# Nanobody variants against an isochorismatase-like protein

The target was an isochorismatase-like domain-containing protein from Actinomycetes, possibly a single domain of it.

Target sequence: MTKIDPATAALVLVDLQERIVTLPTTPHSGEAVLANSLRLRDAFRAAGAPVVVVKVSRPDNPPGSELSFDPQDDKVVTKYTIGGFAGTDLDEYLRGKGVRTVVFCGIATEFGVESTLRAAADHGYDTVAVSDAMTALSDISHENAITKIFPRLGTVVTTDEALAALT

Its binding site consisted mostly of loops and was contacted by a 116-residue nanobody (VHH).

Starting nanobody sequence: QLQLVESGGGLVQAGGSMRLSCAASGTGIILLMGWHRQAPGKQRELVAKIIDRRPEYDDSVKGRFTISRDNTKNTVYLQMNSLKVEDTAVYYCAAGTTWDFEFDYWGQGTQVTVSS

Predicted structure:
């Protein structure tokens, strides 16, 4: 039975930006992933758990680089690389909040999400992947991550399971 | 380096059909392919994009245009049916090879002109 203790857990949303959310992803649409991610965000806020919004920046700032939602007061981490830890203050922020468990959602499963989750595991965090709150550019890549990689690094749940586990 | 070569443009009457092709050559894994168009005095706009066999379309072309991709030949196609005068534009093939899912490579463009 998976439990997510809001006193030591944080939610990390990866790259939910207009140009990325609108990609022809699989197995879930970017819109479905955004909706589930915001359900998680609202629940983590309500529980008093930290929410971190990771966005990727390119020097040329292409159209659609804006987040697909209003982050409000949530911590925003801007990355210039594949994962959210390299060259950012993500680890420092999470440590400062007493976080030991990181819950992941966003796009794409096999790129920014996987890179960030693997780095979190290397940093000693427990990891929780929310399988229907992330999506990929290929079915094989998503399936590999969800069934082969993430279960060896931590726990894999659905959005509904994560919400039930949070309380 | 990736090179994109479009073919198939030209003049067509309104209501007609036209098929554009774009062959990609060079090195790198192509994650994303698409078609954009630029009408005179307007900004370039996305028409359609495809990853593997999953297409997405701009609302203005849904039901009339079909994007398809032959991954074995690194070729993308745009079948344009029920063409309208407002479809007149230069059509650009585009491809993305990087982890951040952006179009990095562009073809030279091919003119499509729809006459009334």
């Amino acid at each position: 039975m998976t439990k997510i203790d809001p006193a030591t857990a944080a939610l990390v949303l990866v790259d939910l930006q207009e140009r990325i959310v609108t990609l022809p992803t699989t197995p879930h649409s970017g819109e479905a992933v955004l909706a589930n991610s915001l359900r998680l965000r609202d629940a983590f806020r309500a529980a008093g758990a930290p929410v971190v919004v990771v966005k990727v920046s390119r020097p040329d700032n292409p159209p659609g680089s804006e987040l697909s939602f209003d982050p409000q007061d949530d911590k925003v981490v801007t990355k210039y690389t594949i994962g959210g830890f390299a060259g950012t203050d993500l680890d420092e922020y999470l440590r400062g909040k007493g976080v030991r468990t990181v819950v992941f959602c966003g796009i794409a499963t096999e790129f920014g999400v996987e890179s960030t989750l693997r780095a979190a595991a290397d940093h000693g965090y427990d990891t929780v992947a929310v399988s229907d709150a992330m999506t990929a550019l290929s079915d094989i890549s998503h399936e590999n991550a969800i069934t082969k990689i993430f279960p060896r690094l931590g726990t894999v749940v659905t959005t509904d399971e994560a919400l039930a586990a949070l309380t | 380096q990736l090179q994109l070569v479009e073919s198939g443009g030209g003049l067509v009457q309104a209501g007609g059909s036209m098929r554009l092709s774009c062959a990609a050559s060079g090195t790198g894994i192509i994650l994303l392919m698409g078609w954009h168009r630029q009408a005179p005095g307007k900004q370039r706009e996305l028409v359609a994009k495809i990853i593997d066999r999953r297409p997405e379309y701009d609302d203005s072309v849904k039901g009339r245009f079909t994007i398809s991709r032959d991954n074995t030949k690194n070729t993308v196609y745009l079948q344009m049916n029920s063409l309208k005068v407002e479809d007149t534009a230069v059509y650009y093939c585009a491809a993305g090879t990087t982890w951040d899912f952006e179009f990095d490579y562009w073809g030279q463009g091919t003119q499509v002109t729809v006459s009334s």

Residues are numbered sequentially along each chain, not by an antibody scheme. On the target, I20, L23, A108, F111 and L137 formed a hydrophobic patch, with V56, Y80, T81 and I82 alongside and positive charge at R19 and R58. The nanobody's CDR3 loop covered these areas, while CDR2 gathered around target P24.

All structures and outcomes here were computed by a structure prediction model rather than measured, so real binding may differ. Each variant was compared with the parent sequence, meaning the best design up to that point.

## 1. F to I at position 101

In CDR3, F101 rested against target I20, L23, A108, F111 and L137. With isoleucine, the modelled interaction got weaker. The variant could not be placed reliably on the target, but a smaller, branched side chain probably could not cover the patch as the ring had.

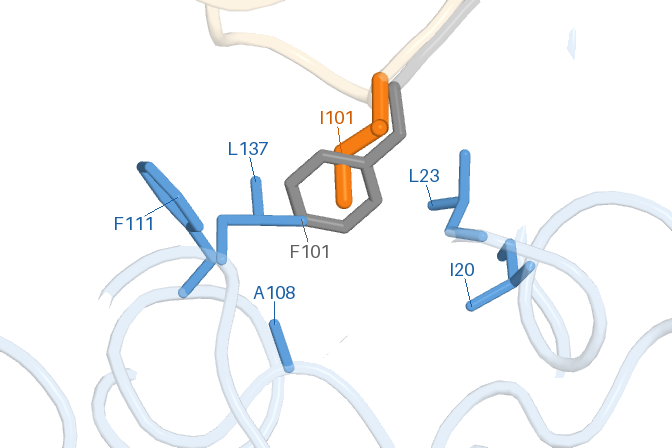
F to I at position 101, with the old side chain in gray, the new one in orange, and target I20, L23, A108, F111 and L137 in blue. These views use one predicted model apiece and draw its polar contacts as dashes; a bond that most other predictions lack is treated as absent in the text.

## 2. L to F at position 31

L31 in CDR1 touched target F111. Phenylalanine was predicted to be harmless, and the parent sequence was kept. F31 also met F111, while the nanobody's W99 lost contact with target V56, Y80 and F111. Any benefit from the larger ring may have been offset by disturbing W99.

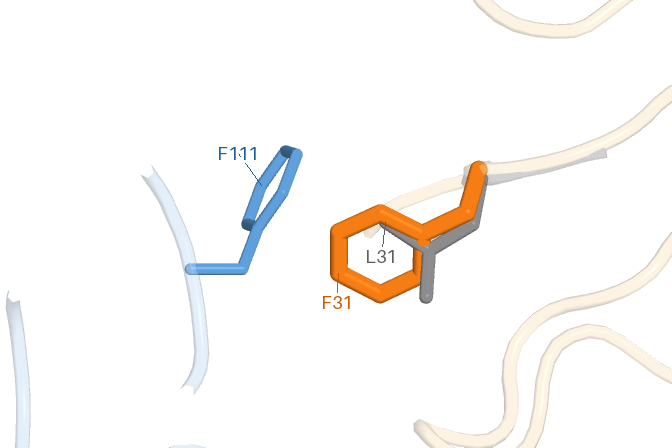
L to F at position 31 beside target F111, with the old binder laid onto the new pose.

## 3. R to E at position 54

R54 in CDR2 hydrogen-bonded to the backbone of target P24 and L137 and lay against P24 and T26. Reversing its charge left the modelled interaction about the same, and arginine stayed. E54 had no consistent target contact. Elsewhere, some packing was lost, but the nanobody's T98 gained a hydrogen bond to target R58 and its E102 packed against target R19, which may have compensated.

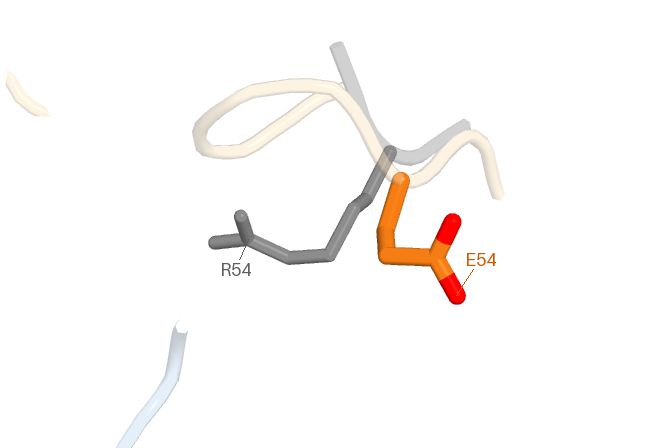
R to E at position 54, with the old binder laid onto the new pose and no target residue close enough to draw.

## 4. I to L at position 50

I50 in CDR2 only grazed target P24. The mutation was predicted to be neutral and was not carried forward. L50 made no lasting target contact, although the nanobody's D100 gained a salt bridge to target R19. Exchanging similar hydrophobic residues at the margin of the interface probably altered little.

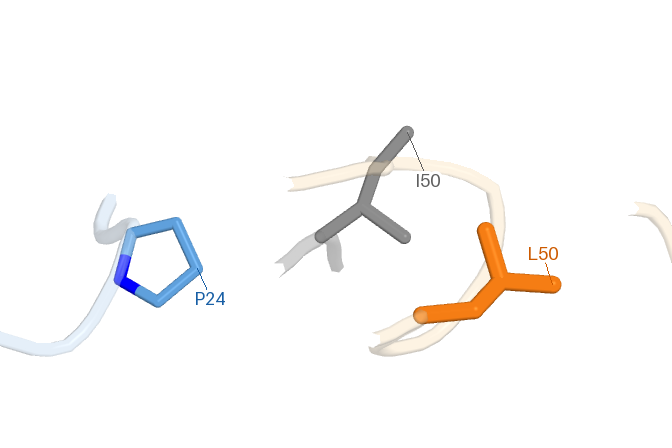
I to L at position 50, near target P24.

## 5. I to T at position 51

The nanobody's I51 sat against target P24 and L137. The modelled interaction held steady with threonine, so the parent sequence stood. T51 lost L137 but still touched P24 and hydrogen-bonded to its backbone, while the nanobody's R54 gained a hydrogen bond to target T26. The polar gains seemed to balance the lost hydrophobic contact.

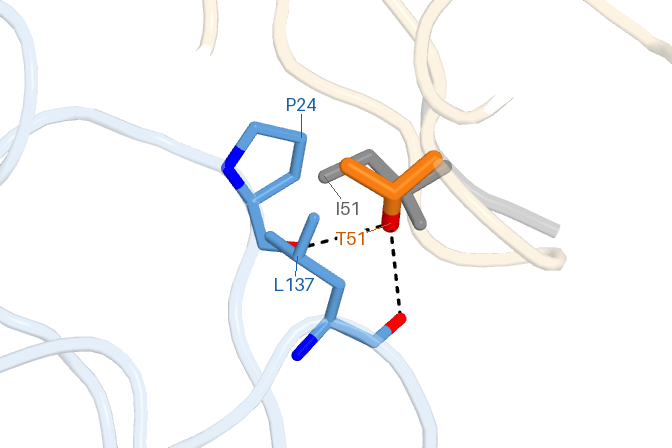
I to T at position 51, with target P24 and L137.

## 6. D to Y at position 100

D100 in CDR3 packed against target R58, formed a salt bridge with it, and used its own backbone to hydrogen-bond to target R19. Tyrosine was predicted to be harmful. No reliable arrangement of the complex emerged, so either the lost negative charge or the added bulk could have been responsible.

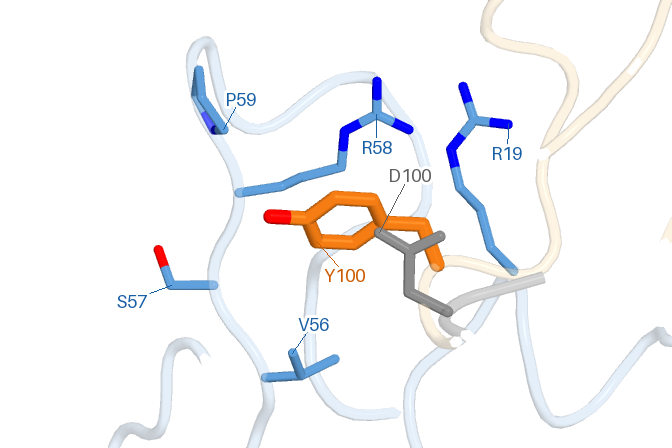
D to Y at position 100, among target R19, V56, S57, R58 and P59.

## 7. D to G at position 100

This mutation removed the side chain that paired with target R58. The modelled interaction got weaker, and the variant's placement was uncertain. Since both a bulky residue and the smallest one fared worse, loss of the carboxylate was the likeliest shared cause. Glycine may also have loosened CDR3.

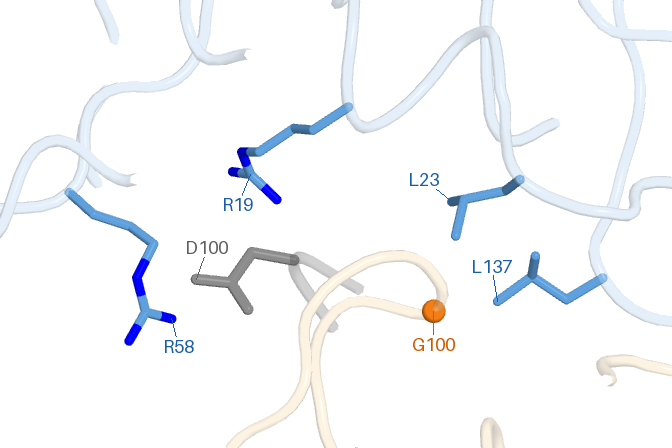
D to G at position 100, laid onto the earlier design's pose, with target R19, L23, R58 and L137.

## 8. F to R at position 101

Arginine replaced the ring that covered the target's hydrophobic patch, including L23, F111 and L137. The change was predicted to be harmful, and F101 was retained. The model gave no dependable contacts for the variant. A positive charge probably suited neither the nonpolar surface nor the nearby target R19 and R58.

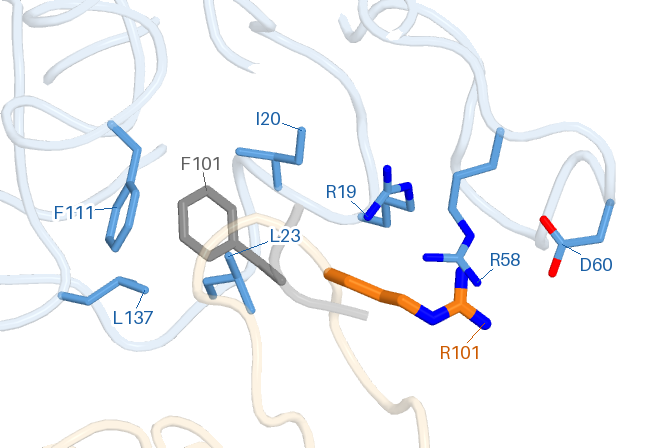
F to R at position 101, laid onto the earlier design's pose, with target residues including R19, I20, L23, R58, F111 and L137.

## 9. E to F at position 102

E102 in CDR3 formed a salt bridge with target R19 and leaned on R58 and P62. Phenylalanine made little difference to the modelled interaction and was not adopted. F102 kept both packing contacts, and the nanobody's D100 took up a salt bridge with R19. This suggested that the charge at position 102 was dispensable.

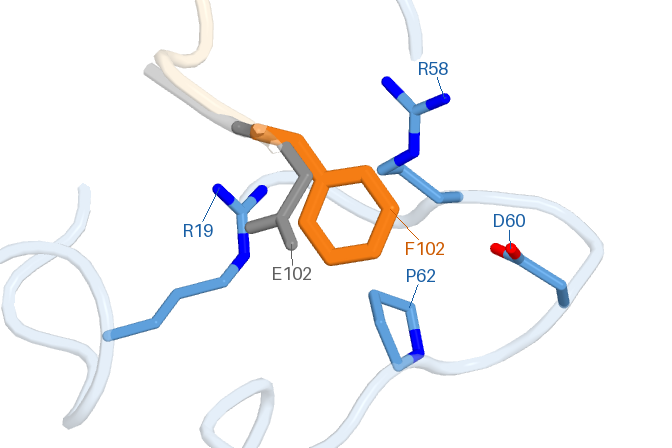
E to F at position 102, with target R19, R58, D60 and P62.

## 10. E to A at position 102

The same glutamate, which contacted target R19, R58 and P62, was trimmed to alanine. The modelled interaction got stronger, and this variant became the parent sequence. A102 kept only the contact with R58, so added contacts did not explain the gain. Because phenylalanine had also removed the charge without helping, small size probably mattered, perhaps by easing crowding beside the target's arginines.

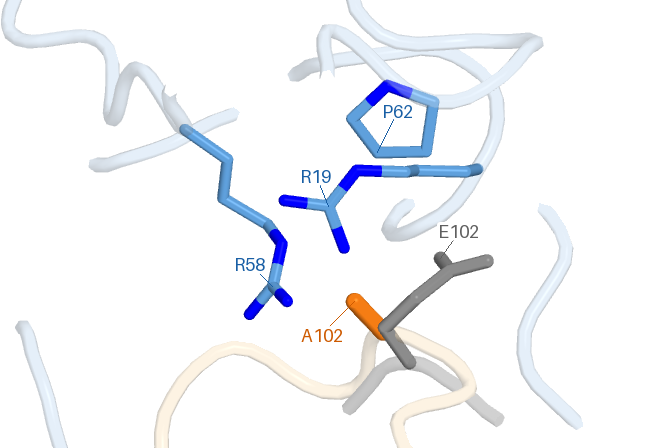
E to A at position 102, with target R19, R58 and P62.

## 11. P to G at position 55

P55 in CDR2 made only glancing contact with target P24. Glycine was predicted to be helpful and was carried forward with A102. G55 remained just as marginal to the interface, and the nanobody's K49 stopped packing against P24. The benefit may have come from the backbone, since glycine allows loop conformations that proline's ring forbids.

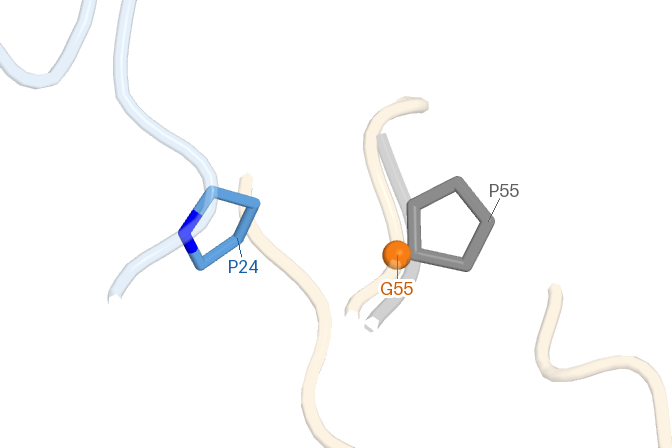
P to G at position 55, near target P24.

## 12. G to I at position 55

Isoleucine took the place of the new glycine, which brushed target P24. The modelled interaction got much weaker, and G55 stayed. I55 hardly reached P24 either, but CDR3 lost packing: W99 with target Y80, D100 with target R58, and F101 with target I20. New polar contacts to target R19 and R58 evidently did not compensate. A β-branched residue may have strained CDR2 and shifted how the nanobody sat.

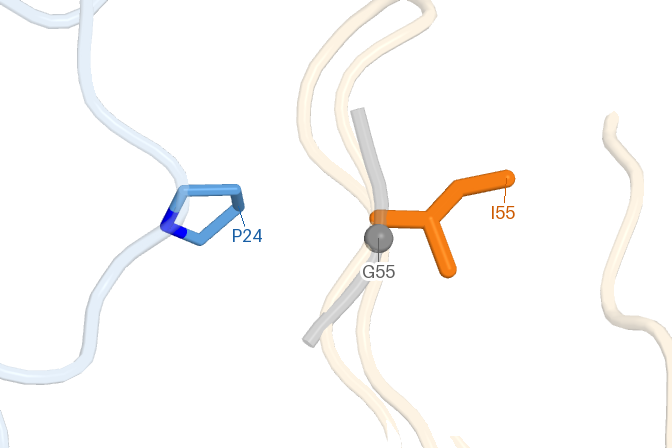
G to I at position 55, near target P24.

## 13. W to S at position 99

W99 in CDR3 spread across target V56, Y80, T81, I82 and F111. Serine was predicted to be harmful and was not kept. S99 traded all that packing for a hydrogen bond to target K79. Although some contacts formed elsewhere, the nanobody's L32 left target L23, and its K49 lost hydrogen bonds to target T22 and the R19 backbone. A small polar group apparently could not replace a broad aromatic surface.

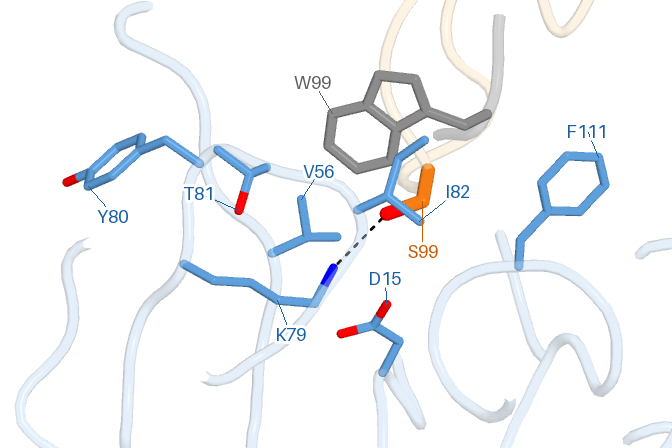
W to S at position 99, with target residues including V56, K79, Y80, T81, I82 and F111.

## 14. E to A at position 56

E56 in CDR2 lay against target P24 without forming a salt bridge to the target. Alanine made the modelled interaction stronger and joined G55 and A102 in the parent sequence. A56 still touched P24. Its methyl group probably supplied the useful packing without the cost of holding a charge beside a nonpolar ring.

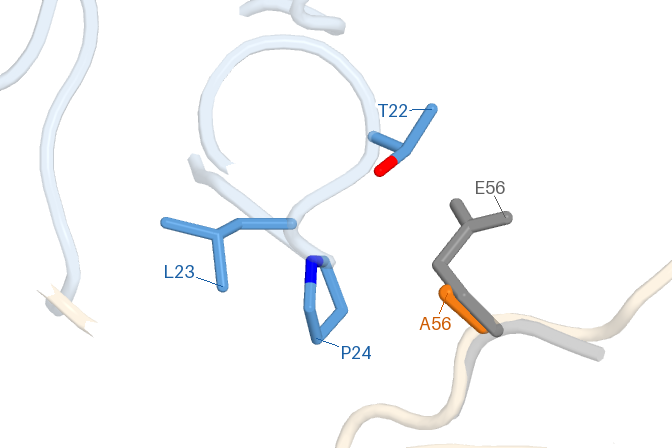
E to A at position 56, with target T22, L23 and P24.

## 15. T to S at position 98

T98 in CDR3 was just within reach of target R58. Serine was predicted to be harmless, leaving the parent sequence unchanged. S98 kept the faint contact, and the nanobody's D100 gained a salt bridge to target R19. Threonine's extra methyl group seemed to contribute little.

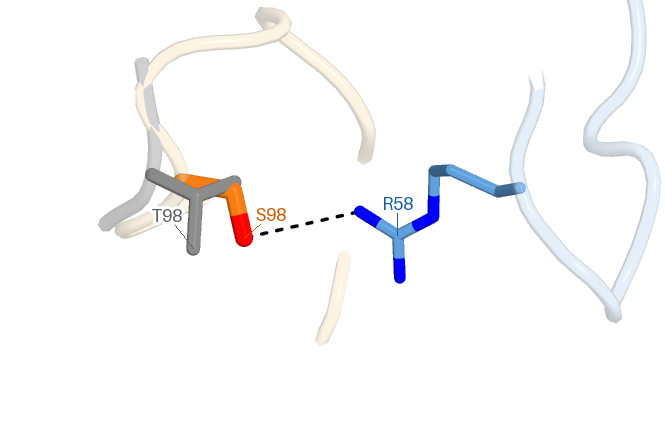
T to S at position 98, near target R58.

## 16. G to I at position 55

G55, still lightly touching target P24, was mutated to isoleucine with A56 now present. This was predicted to be very harmful, and glycine remained. I55 only skimmed P24, while the nanobody's I51 lost target L23, its R54 lost the hydrogen bond to the target L137 backbone, and its W99 lost target Y80. A new salt bridge from D100 to target R19 did not rescue it. The repeated result supported the idea that CDR2 needed backbone freedom here.

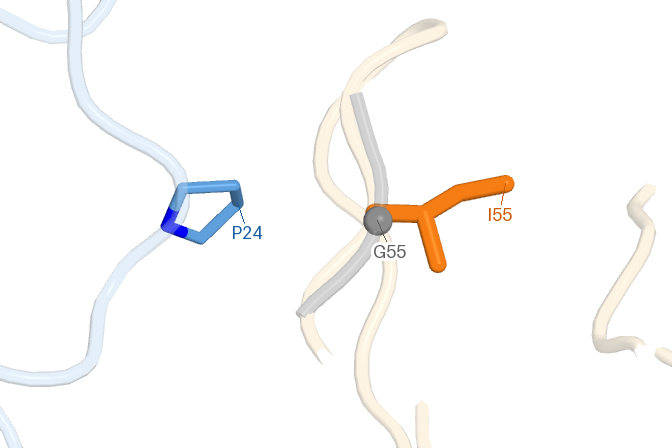
G to I at position 55, shown with target P24.

## 17. W to F at position 99

A smaller aromatic residue replaced the tryptophan that covered target V56, Y80, T81, I82 and F111. The modelled interaction was essentially unchanged, and W99 was kept. F99 held all those contacts except F111. The nanobody's F101 lost target A108 and F111, while its D100 and A102 gained contacts with target R19. Set against serine, this suggested that an aromatic ring was the main requirement.

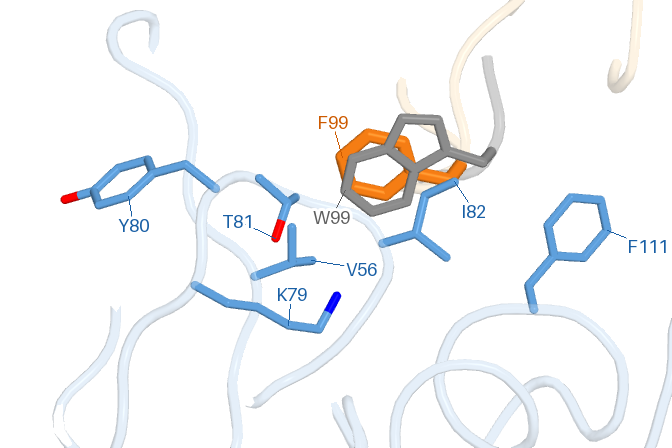
W to F at position 99, with target V56, K79, Y80, T81, I82 and F111.

## The best design and what the target favored

The best design combined P to G at position 55, E to A at position 56 and E to A at position 102. Its modelled interaction was much stronger than that of the starting nanobody, and its interface was predicted with confidence.

Final nanobody sequence: QLQLVESGGGLVQAGGSMRLSCAASGTGIILLMGWHRQAPGKQRELVAKIIDRRGAYDDSVKGRFTISRDNTKNTVYLQMNSLKVEDTAVYYCAAGTTWDFAFDYWGQGTQVTVSS

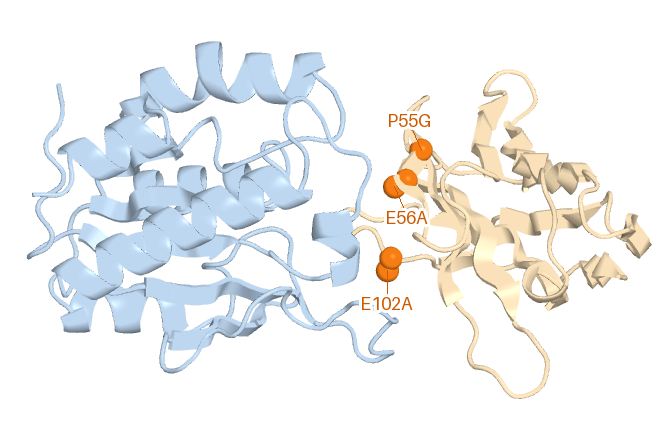
The whole final complex, with the target in pale blue, the nanobody in pale orange, and the side chains that differ from the start as orange spheres.

The predictions favored an interface carried by CDR3 positions 99 to 101. Position 99 suited an aromatic residue, W or F, against target V56 and Y80 to I82. Position 100 suited aspartate facing target R58, which also paired with the nanobody's D104, a position left untested. Position 101 suited phenylalanine on the hydrophobic patch around target L23 and L137.

Around this core, the predictions favored small residues: alanine at 102, and glycine at 55 and alanine at 56 beside target P24. Nanobody positions 31, 50, 51, 54 and 98 each tolerated the one mutation tried. Extra salt bridges were a poor guide, since the one from D100 to target R19 appeared in both neutral and weaker variants.

The changes to avoid, according to the predictions, were shrinking position 99 to a small polar residue, removing the acid at 100, replacing the ring at 101 with a branched or charged side chain, and above all placing isoleucine at 55.